# Mutating a nanobody against a Sphingomonas DUF6894 protein

Target, a DUF6894 family protein from Sphingomonas (possibly one domain): MSRYYFHREGAGDTSDPAGAELPDDGAVREWAKREALILGIEQIRQQGRLVLGSRVTVTDEDGAEVARVCVGDAIEVHE

Starting nanobody: QVQLQESGGGLVQAGGSLRLSCAASGQTSGIFVMGWFRQAPGKEREFVALIFISSGYTYYADSVQGRFTISRDNAETTVYLQMNSLKPEDTAVYYCAATRNLRGLREESYDYWGQGTQVTVSS

Predicted complex (target, then binder):
């Protein structure tokens, strides 16, 4: 388990002060996708729109970026 | 309120197989990870396996990697633990756990727990 931080960027930046402890890179990516989906849901609820280029940027305890997921990449749209 | 019910435990010979099931019921929306933990007599409870419900991504403890497989049904209300090549060291009470919080995947972060099912592996 290591601690990772899930920052919101691109449409009003918000740092993640608490982070989450996760076991590997795959879990970090799954966690980031969920955070990006939540960000998109909040955009719809508050503004009635999505900013597809906004993103979740993940850093480790040393501040190194280890993952990045755009809202547009976390969403599947079907007809 | 979520209820988790394990089943499938029992007595098996070393080298054998068992399949555990965990059925989730109640207010299950928002659960995004389910997993298995186990506790042998006189030992601390330890992580076994987890699955991200929507994507199917899995992660395993080193001690079970290659022998155990966690999976889920299409309705995402039941998870399974297929246990192959069982060893006496796998003897434990197996607990299903689930979480919807954002605090991580340490044992303390799981919100819901089953009552456990006994697995006994004889030599």
């Amino acid at each position: 388990m290591s601690r990772y931080y899930f920052h919101r960027e691109g449409a009003g930046d918000t740092s993640d002060p608490a982070g989450a402890e996760l076991p590997d890179d795959g879990a970090v990516r799954e966690w980031a996708k969920r955070e990006a989906l939540i960000l998109g849901i909040e955009q719809i609820r508050q503004q009635g729109r999505l900013v597809l280029g906004s993103r979740v940027t993940v850093t480790d305890e040393d501040g190194a970026e280890v993952a990045r997921v755009c809202v547009g990449d976390a969403i599947e749209v079907h007809e | 309120q979520v209820q988790l019910q394990e089943s499938g435990g029992g007595l098996v010979q070393a080298g054998g197989s068992l399949r555990l099931s965990c059925a989730a019921s109640g207010q299950t929306s928002g659960i995004f990870v389910m997993g298995w933990f186990r506790q042998a007599p006189g030992k601390e409870r330890e992580f076994v396996a987890l699955i991200f419900i929507s994507s199917g991504y899995t992660y395993y403890a080193d001690s079970v990697q290659g022998r155990f497989t966690i999976s889920r049904d299409n309705a995402e209300t039941t998870v399974y633990l297929q246990m192959n090549s069982l060893k006496p060291e796998d003897t434990a009470v197996y607990y299903c756990a689930a979480t919807r919080n954002l605090r991580g995947l340490r044992e303390e972060s799981y919100d819901y727990w089953g009552q456990g099912t006994q697995v006994t592996v004889s030599s």

The target site combines a helical surface (including A27, E30, W31, R34, E35 and I38) with a strand and adjoining loops (including A20 through D24). Numbering is sequential along each chain, and every mutation is in the nanobody. All structures and outcomes here come from computation, not experiment. Each candidate is built from, and compared with, the running best, initially the starting nanobody.

## F32L/R106W

What follows from shrinking CDR1's F32 and making CDR3's R106 aromatic?

Result: Predicted affinity decreases sharply. F32 originally rests against target W31 and R34, and R106 forms a salt bridge with target E21. Losing the ring or the charge could matter, but no reliable pose emerges.

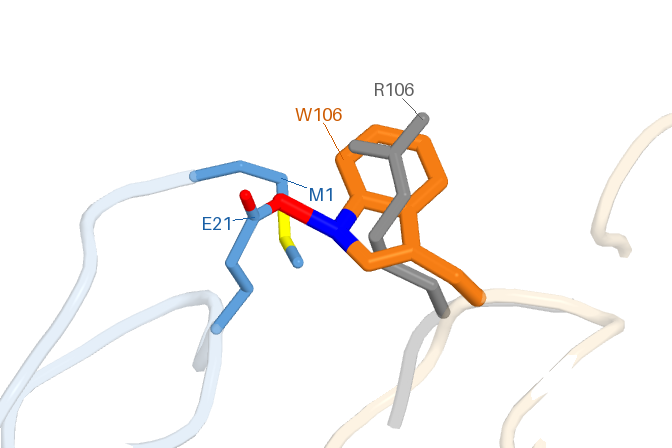
R106W near target M1 and E21, with the old side chain gray, the new one orange and target residues blue. Each close-up shows one of several predicted models, with close polar atoms joined by dashes; some don't hold up in repeat predictions, and the text doesn't count them.

## L102F/L105F

How do phenylalanines fare in place of these CDR3 leucines?

Result: The candidate ranks far worse. L102 starts against target I38, and L105 against target L22, P23 and W31. The rings may be too bulky, though the modelled complex is too uncertain to tell.

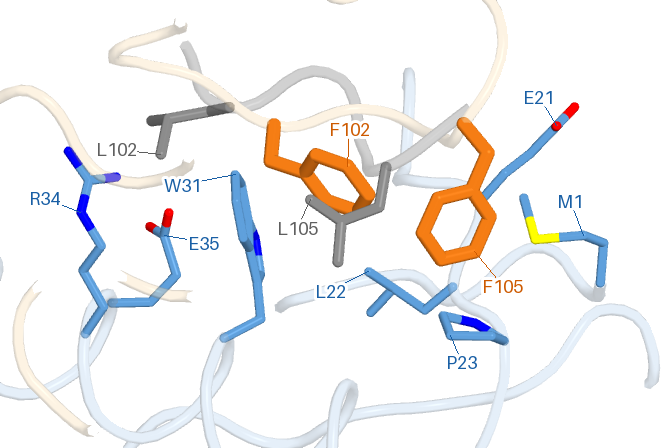
L102F/L105F near target L22, P23 and W31.

## Y59L/L105M

What about leucine at CDR2 position 59 with methionine in CDR3?

Result: Computed binding goes down steeply. L59 keeps tyrosine's contact with target P23 but loses D24. M105 touches target M1 and P23, giving up L22, W31 and a backbone hydrogen bond to E21. Nanobody R103 gains salt bridges to target D16 and E35, apparently without compensating.

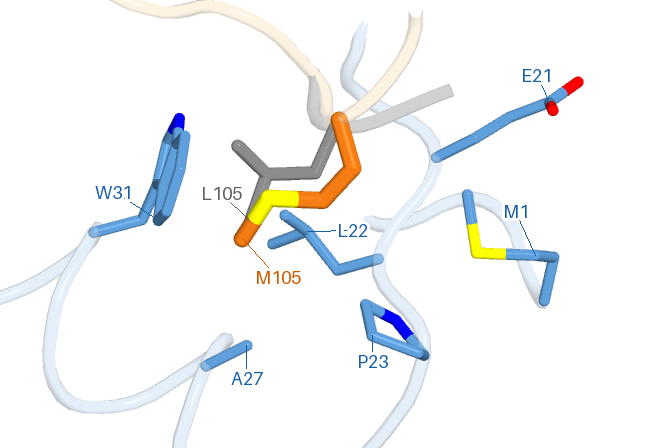
L105M near target M1, E21 and P23.

## G30S/F32L

What happens when both mutations fall in CDR1?

Result: Predicted affinity is much lower, with no dependable pose. Nanobody G30 only grazes target R34. F32L recurs, suggesting that the ring matters against target W31, although it is never tested alone.

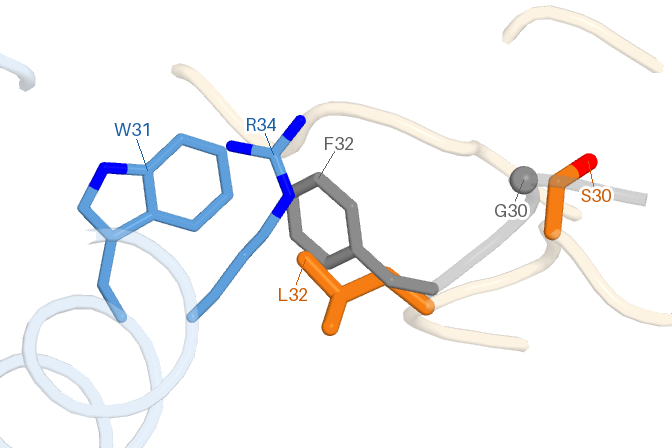
G30S/F32L beside target W31 and R34.

## L102F/G104S

How does CDR3 respond to a ring at 102 and serine at 104?

Result: The pair is predicted to diminish binding greatly. F102 meets target L22 and W31 instead of I38, and S104 rests on target E21, which glycine only brushed. Nanobody R103 gains a backbone hydrogen bond to E21 while L105 loses its own, and F52 leaves target W31. The rearranged loop may unsettle CDR2.

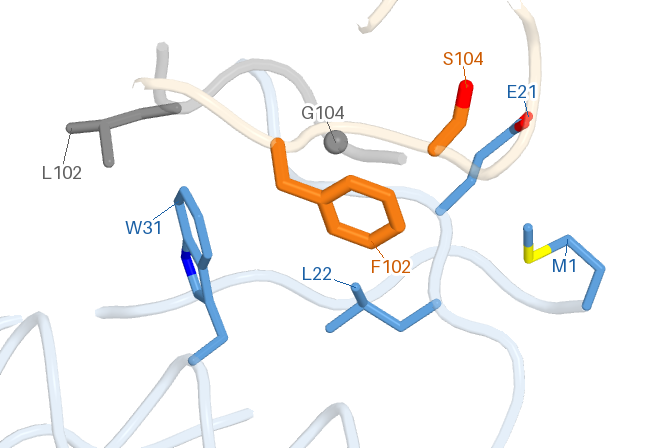
L102F/G104S near target E21, L22 and W31, with the old binder overlaid on the new pose.

## Y57R/R103Y

What if CDR2 gains an arginine and CDR3 loses one?

Result: This candidate ranks much worse and cannot be placed reliably. R103 has little contact to lose, whereas Y57 hydrogen-bonds to target D24 and covers G26, A27 and E30. Arginine complements the acids but may fit this surface less well than a ring.

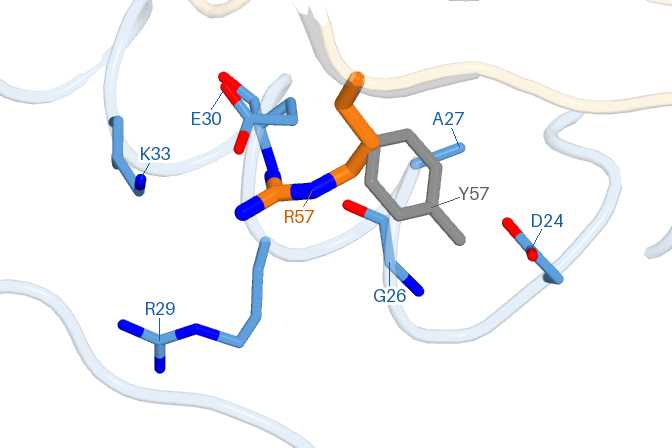
Y57R near target D24 and E30, overlaid on the earlier pose.

## Y57E/Y59V

What comes of replacing both of these CDR2 tyrosines?

Result: Computed binding falls heavily, and the pose is uncertain. The rings originally cover target P23, D24, G26, A27 and E30. Valine offers less surface, and glutamate could repel the target's acids.

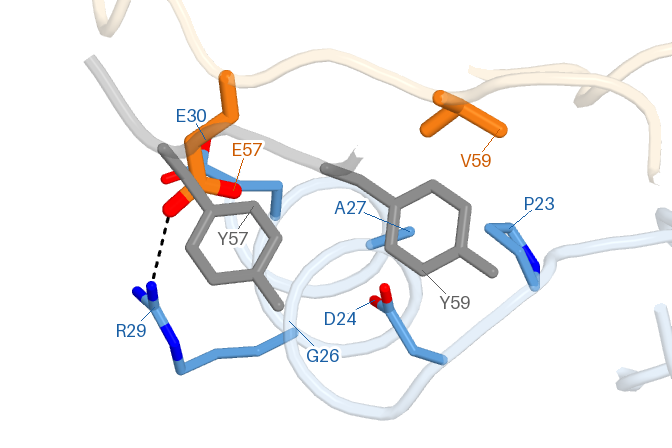
Y57E/Y59V near target P23, D24 and E30.

## N101M/L102W

How do two larger hydrophobic side chains fare in CDR3?

Result: Predicted affinity decreases greatly. N101 initially skims target W31, and L102 touches target I38. Crowding is plausible, but there is no trustworthy pose to confirm it.

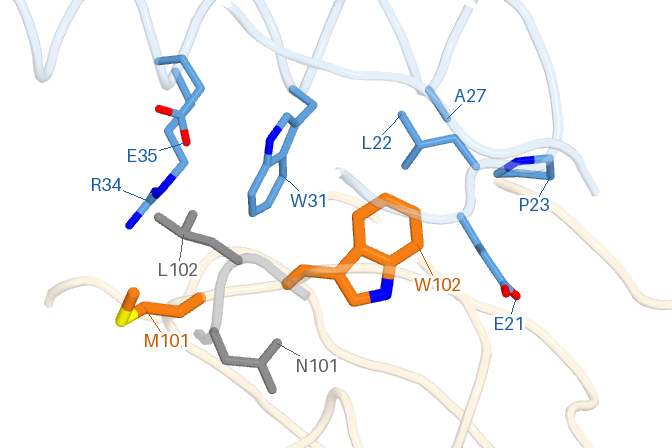
N101M/L102W near target W31, R34 and E35.

## Y59P/L105M

What does proline in CDR2 do alongside methionine in CDR3?

Result: Predicted affinity increases, making this the running best. The pose shifts: P59 keeps target P23 but drops D24, and M105 moves to target P17. Nanobody framework residues F37 and F47 reach target M1, with F47 also meeting P23, while R106 loses its salt bridge to target E21.

Only position 59 separates this candidate from Y59L/L105M, so proline is preferred to leucine here. Its compactness may let the framework approach.

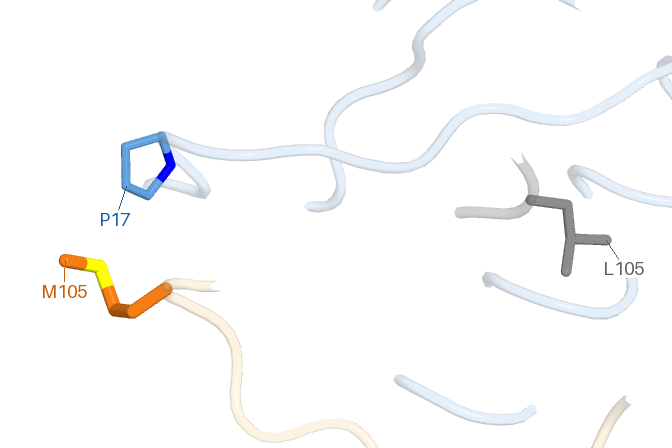
L105M beside target P17, with the old binder overlaid on the new pose.

## L50V/P59Y

What if CDR2 regains its tyrosine while L50 shrinks?

Result: The candidate ranks far worse, with no credible pose. L50 and P59 both touch target P23 in the running best. Valine may fall short, or tyrosine may obstruct the shifted arrangement.

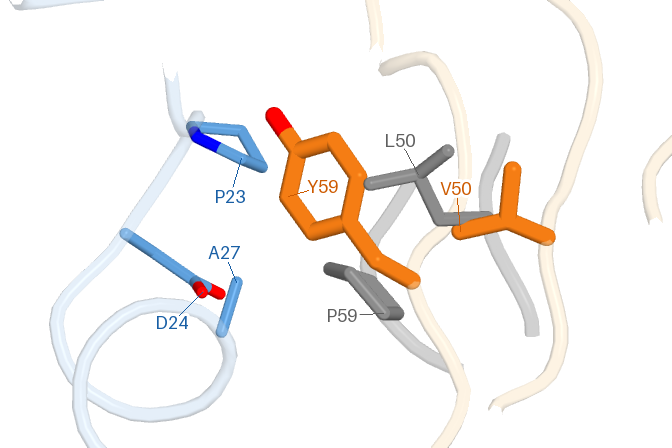
L50V/P59Y near target P23 and D24.

## F32M/Y110L

What is the effect of removing one ring each from CDR1 and CDR3?

Result: Computed binding goes down. In a shifted pose, M32 retains target W31 and R34 and adds E30. L110 makes no lasting contact, whereas tyrosine touched target M1 and hydrogen-bonded to the E21 backbone. Nanobody S109 also loses its hold on that strand, which may outweigh new contacts from L102 and M105.

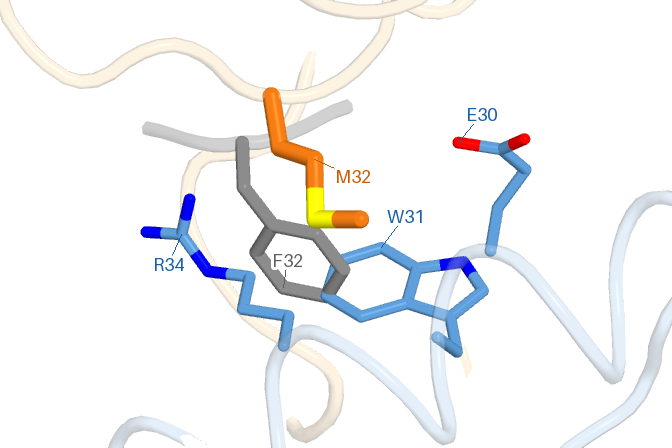
F32M beside target E30, W31 and R34.

## Y57H/R106M

How does a smaller CDR2 ring fare with a neutral residue at CDR3 position 106?

Result: Predicted affinity is lower. H57 preserves the hydrogen bond to target D24 but packs only against G26, suggesting that tyrosine's breadth matters. Position 106 is peripheral before and after, though nanobody Y110 also loses target M1 and E21.

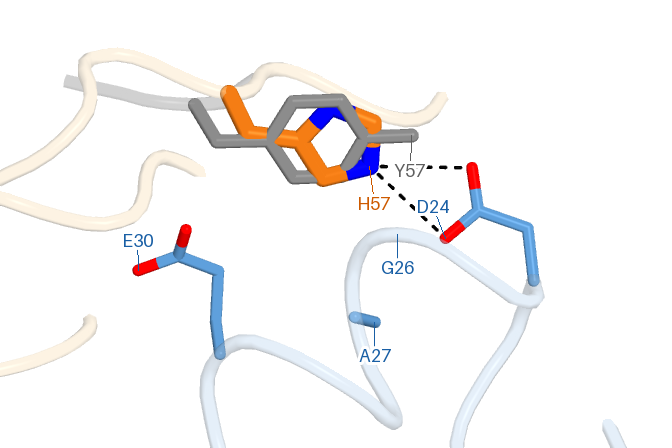
Y57H near target D24, G26, A27 and E30.

## N101D/L102R

What do adjacent opposite charges do in CDR3?

Result: They are predicted to boost binding, and Y59P/N101D/L102R/L105M becomes the running best. N101 only grazed target R34, whereas D101 forms a salt bridge with it and touches I38. R102 gives up leucine's packing on target W31 and E35, lying loosely near I38 and E42. Nanobody V33 gains target W31, while G30 loses a backbone hydrogen bond to R34. The salt bridge is a plausible cause, but neither mutation is isolated.

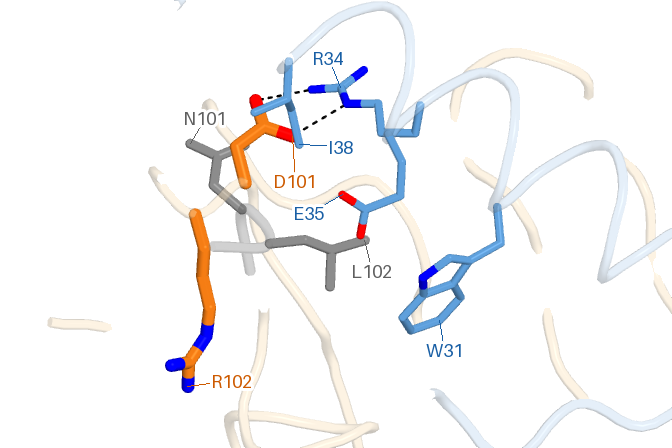
N101D/L102R near target R34, E35 and I38.

## P59L/R102A

What follows from leucine in CDR2 and alanine in CDR3?

Result: Computed binding drops sharply, and the nanobody adopts a different pose. L59 touches target A27 as well as P23, while A102 trades glancing contact with target I38 and E42 for a graze of W31. Leucine at 59 again appears unfavorable, though R102A may contribute.

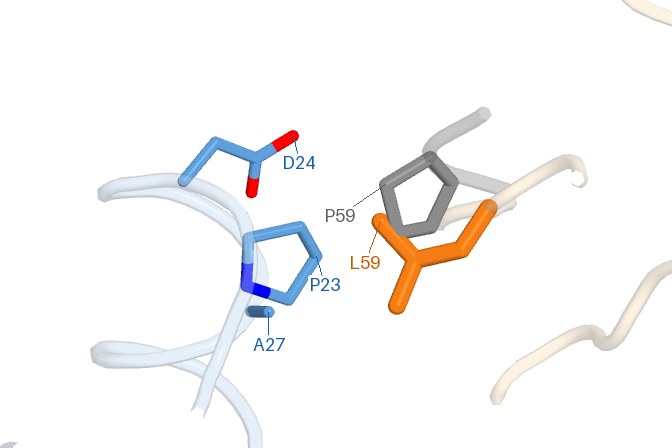
P59L near target P23, D24 and A27.

## R102V/G104W

How does CDR3 take a valine and a tryptophan?

Result: Predicted affinity is far lower, and placement is unreliable. R102 has little direct contact, but the G104 backbone hydrogen-bonds to target E42. Tryptophan may disallow a loop shape that glycine permits.

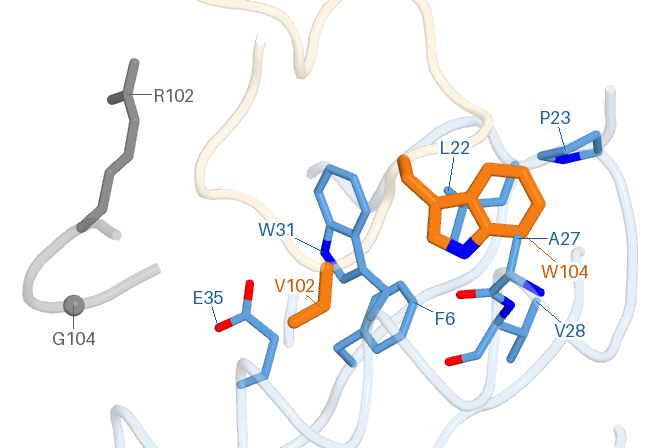
R102V/G104W near target W31 and E35, overlaid on the earlier pose.

## G104I/S109N

What about isoleucine and asparagine at these CDR3 positions?

Result: The candidate ranks worse. I104 loses glycine's bond to target E42 and finds no stable replacement. N109 keeps serine's contact with target A20 and hydrogen bond to the E21 backbone, adding packing on E21 and W31. Position 104 therefore seems the likelier cause.

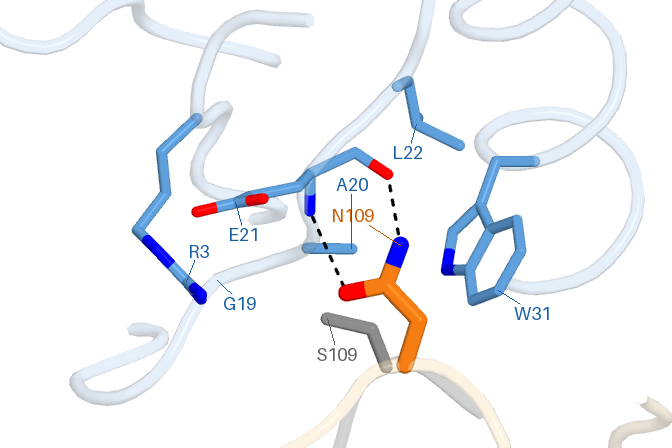
S109N beside target A20, E21 and W31.

## F52Y/Y57F

What happens when a hydroxyl moves between CDR2 rings?

Result: Predicted affinity decreases steeply, with no convincing pose. F52 sits against target A27, E30 and W31, where a hydroxyl may not fit. F57 cannot make tyrosine's side-chain hydrogen bond to target D24.

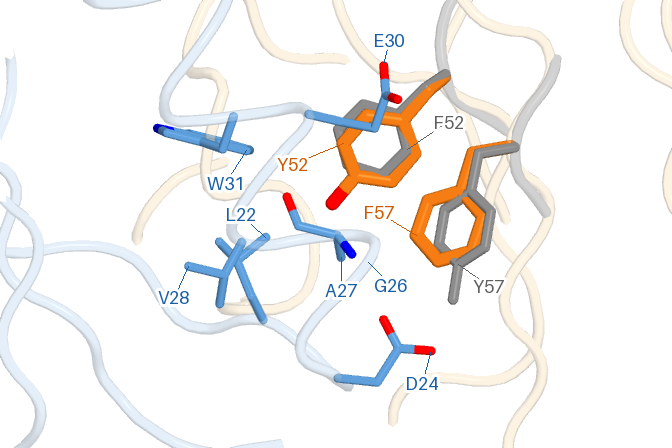
F52Y/Y57F near target D24, A27 and W31, overlaid on the earlier pose.

## F32L/F52Y

What comes of altering phenylalanines in both CDR1 and CDR2?

Result: Computed binding goes far down, and the pose is unresolved. Both rings contact target W31 in the running best, so the pair may disturb that shared packing.

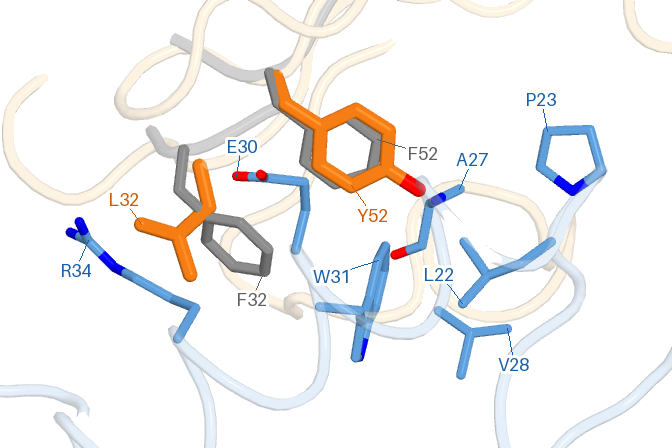
F32L/F52Y near target W31 and R34, overlaid on the earlier pose.

## F32W/R106Q

How does a larger CDR1 ring fare with glutamine in CDR3?

Result: This candidate ranks much worse, and its pose shifts. W32 still touches target W31 and R34. Q106 hydrogen-bonds to target E21, abandoning arginine's packing on W31 and salt bridge with E35. Nanobody V33 also leaves target W31, so weaker packing around that ring may contribute.

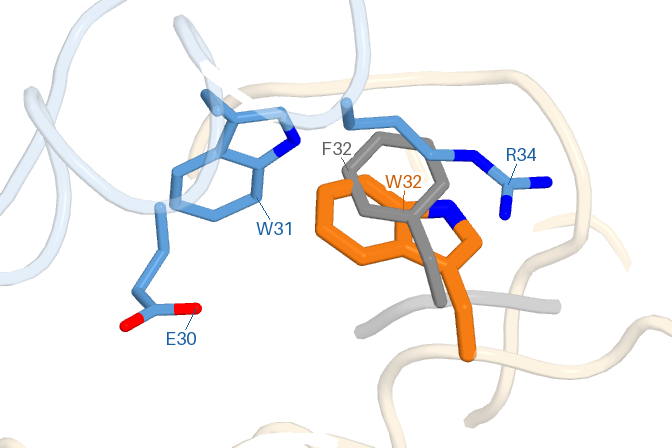
F32W beside target E30, W31 and R34.

## The overall best

Y59P/N101D/L102R/L105M ranks best, improving on the start with a confidently modelled interface.

Final sequence: QVQLQESGGGLVQAGGSLRLSCAASGQTSGIFVMGWFRQAPGKEREFVALIFISSGYTPYADSVQGRFTISRDNAETTVYLQMNSLKPEDTAVYYCAATRDRRGMREESYDYWGQGTQVTVSS

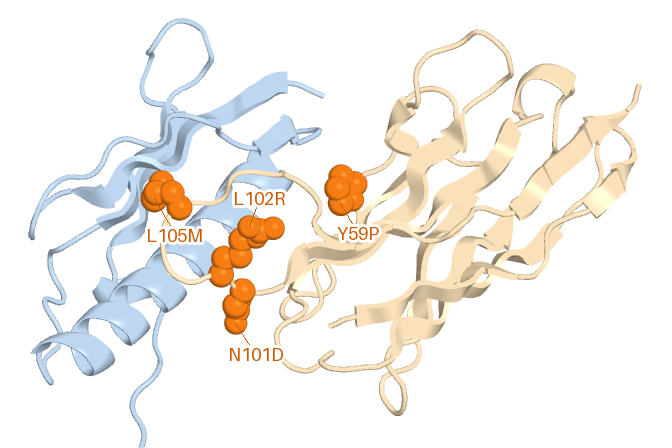
The final complex, with the target pale blue, the nanobody pale orange and mutated side chains as orange spheres.

## What this target wants

Because the mutations come in pairs, single-position preferences remain inferences. The predictions favor surrounding target W31 with nanobody F32 and F52, supported by V33, T99, R106 and Y110. Tyrosine at 57 supplies both a broad ring and a hydrogen bond to target D24, while S55 bonds to target E30. Proline at 59 joins L50 and F47 around target P23.

In CDR3, the predictions favor an acid at 101 facing target R34, arginine at 106 facing target E35, and glycine at 104. S109 and Y110 hold the target's E21 backbone, and flexible M105 lies against target R8, T14 and D16.

The models argue against replacing the rings at 32, 52, 57 and 110, placing leucine at 59, or putting aromatic bulk at 102 and 104.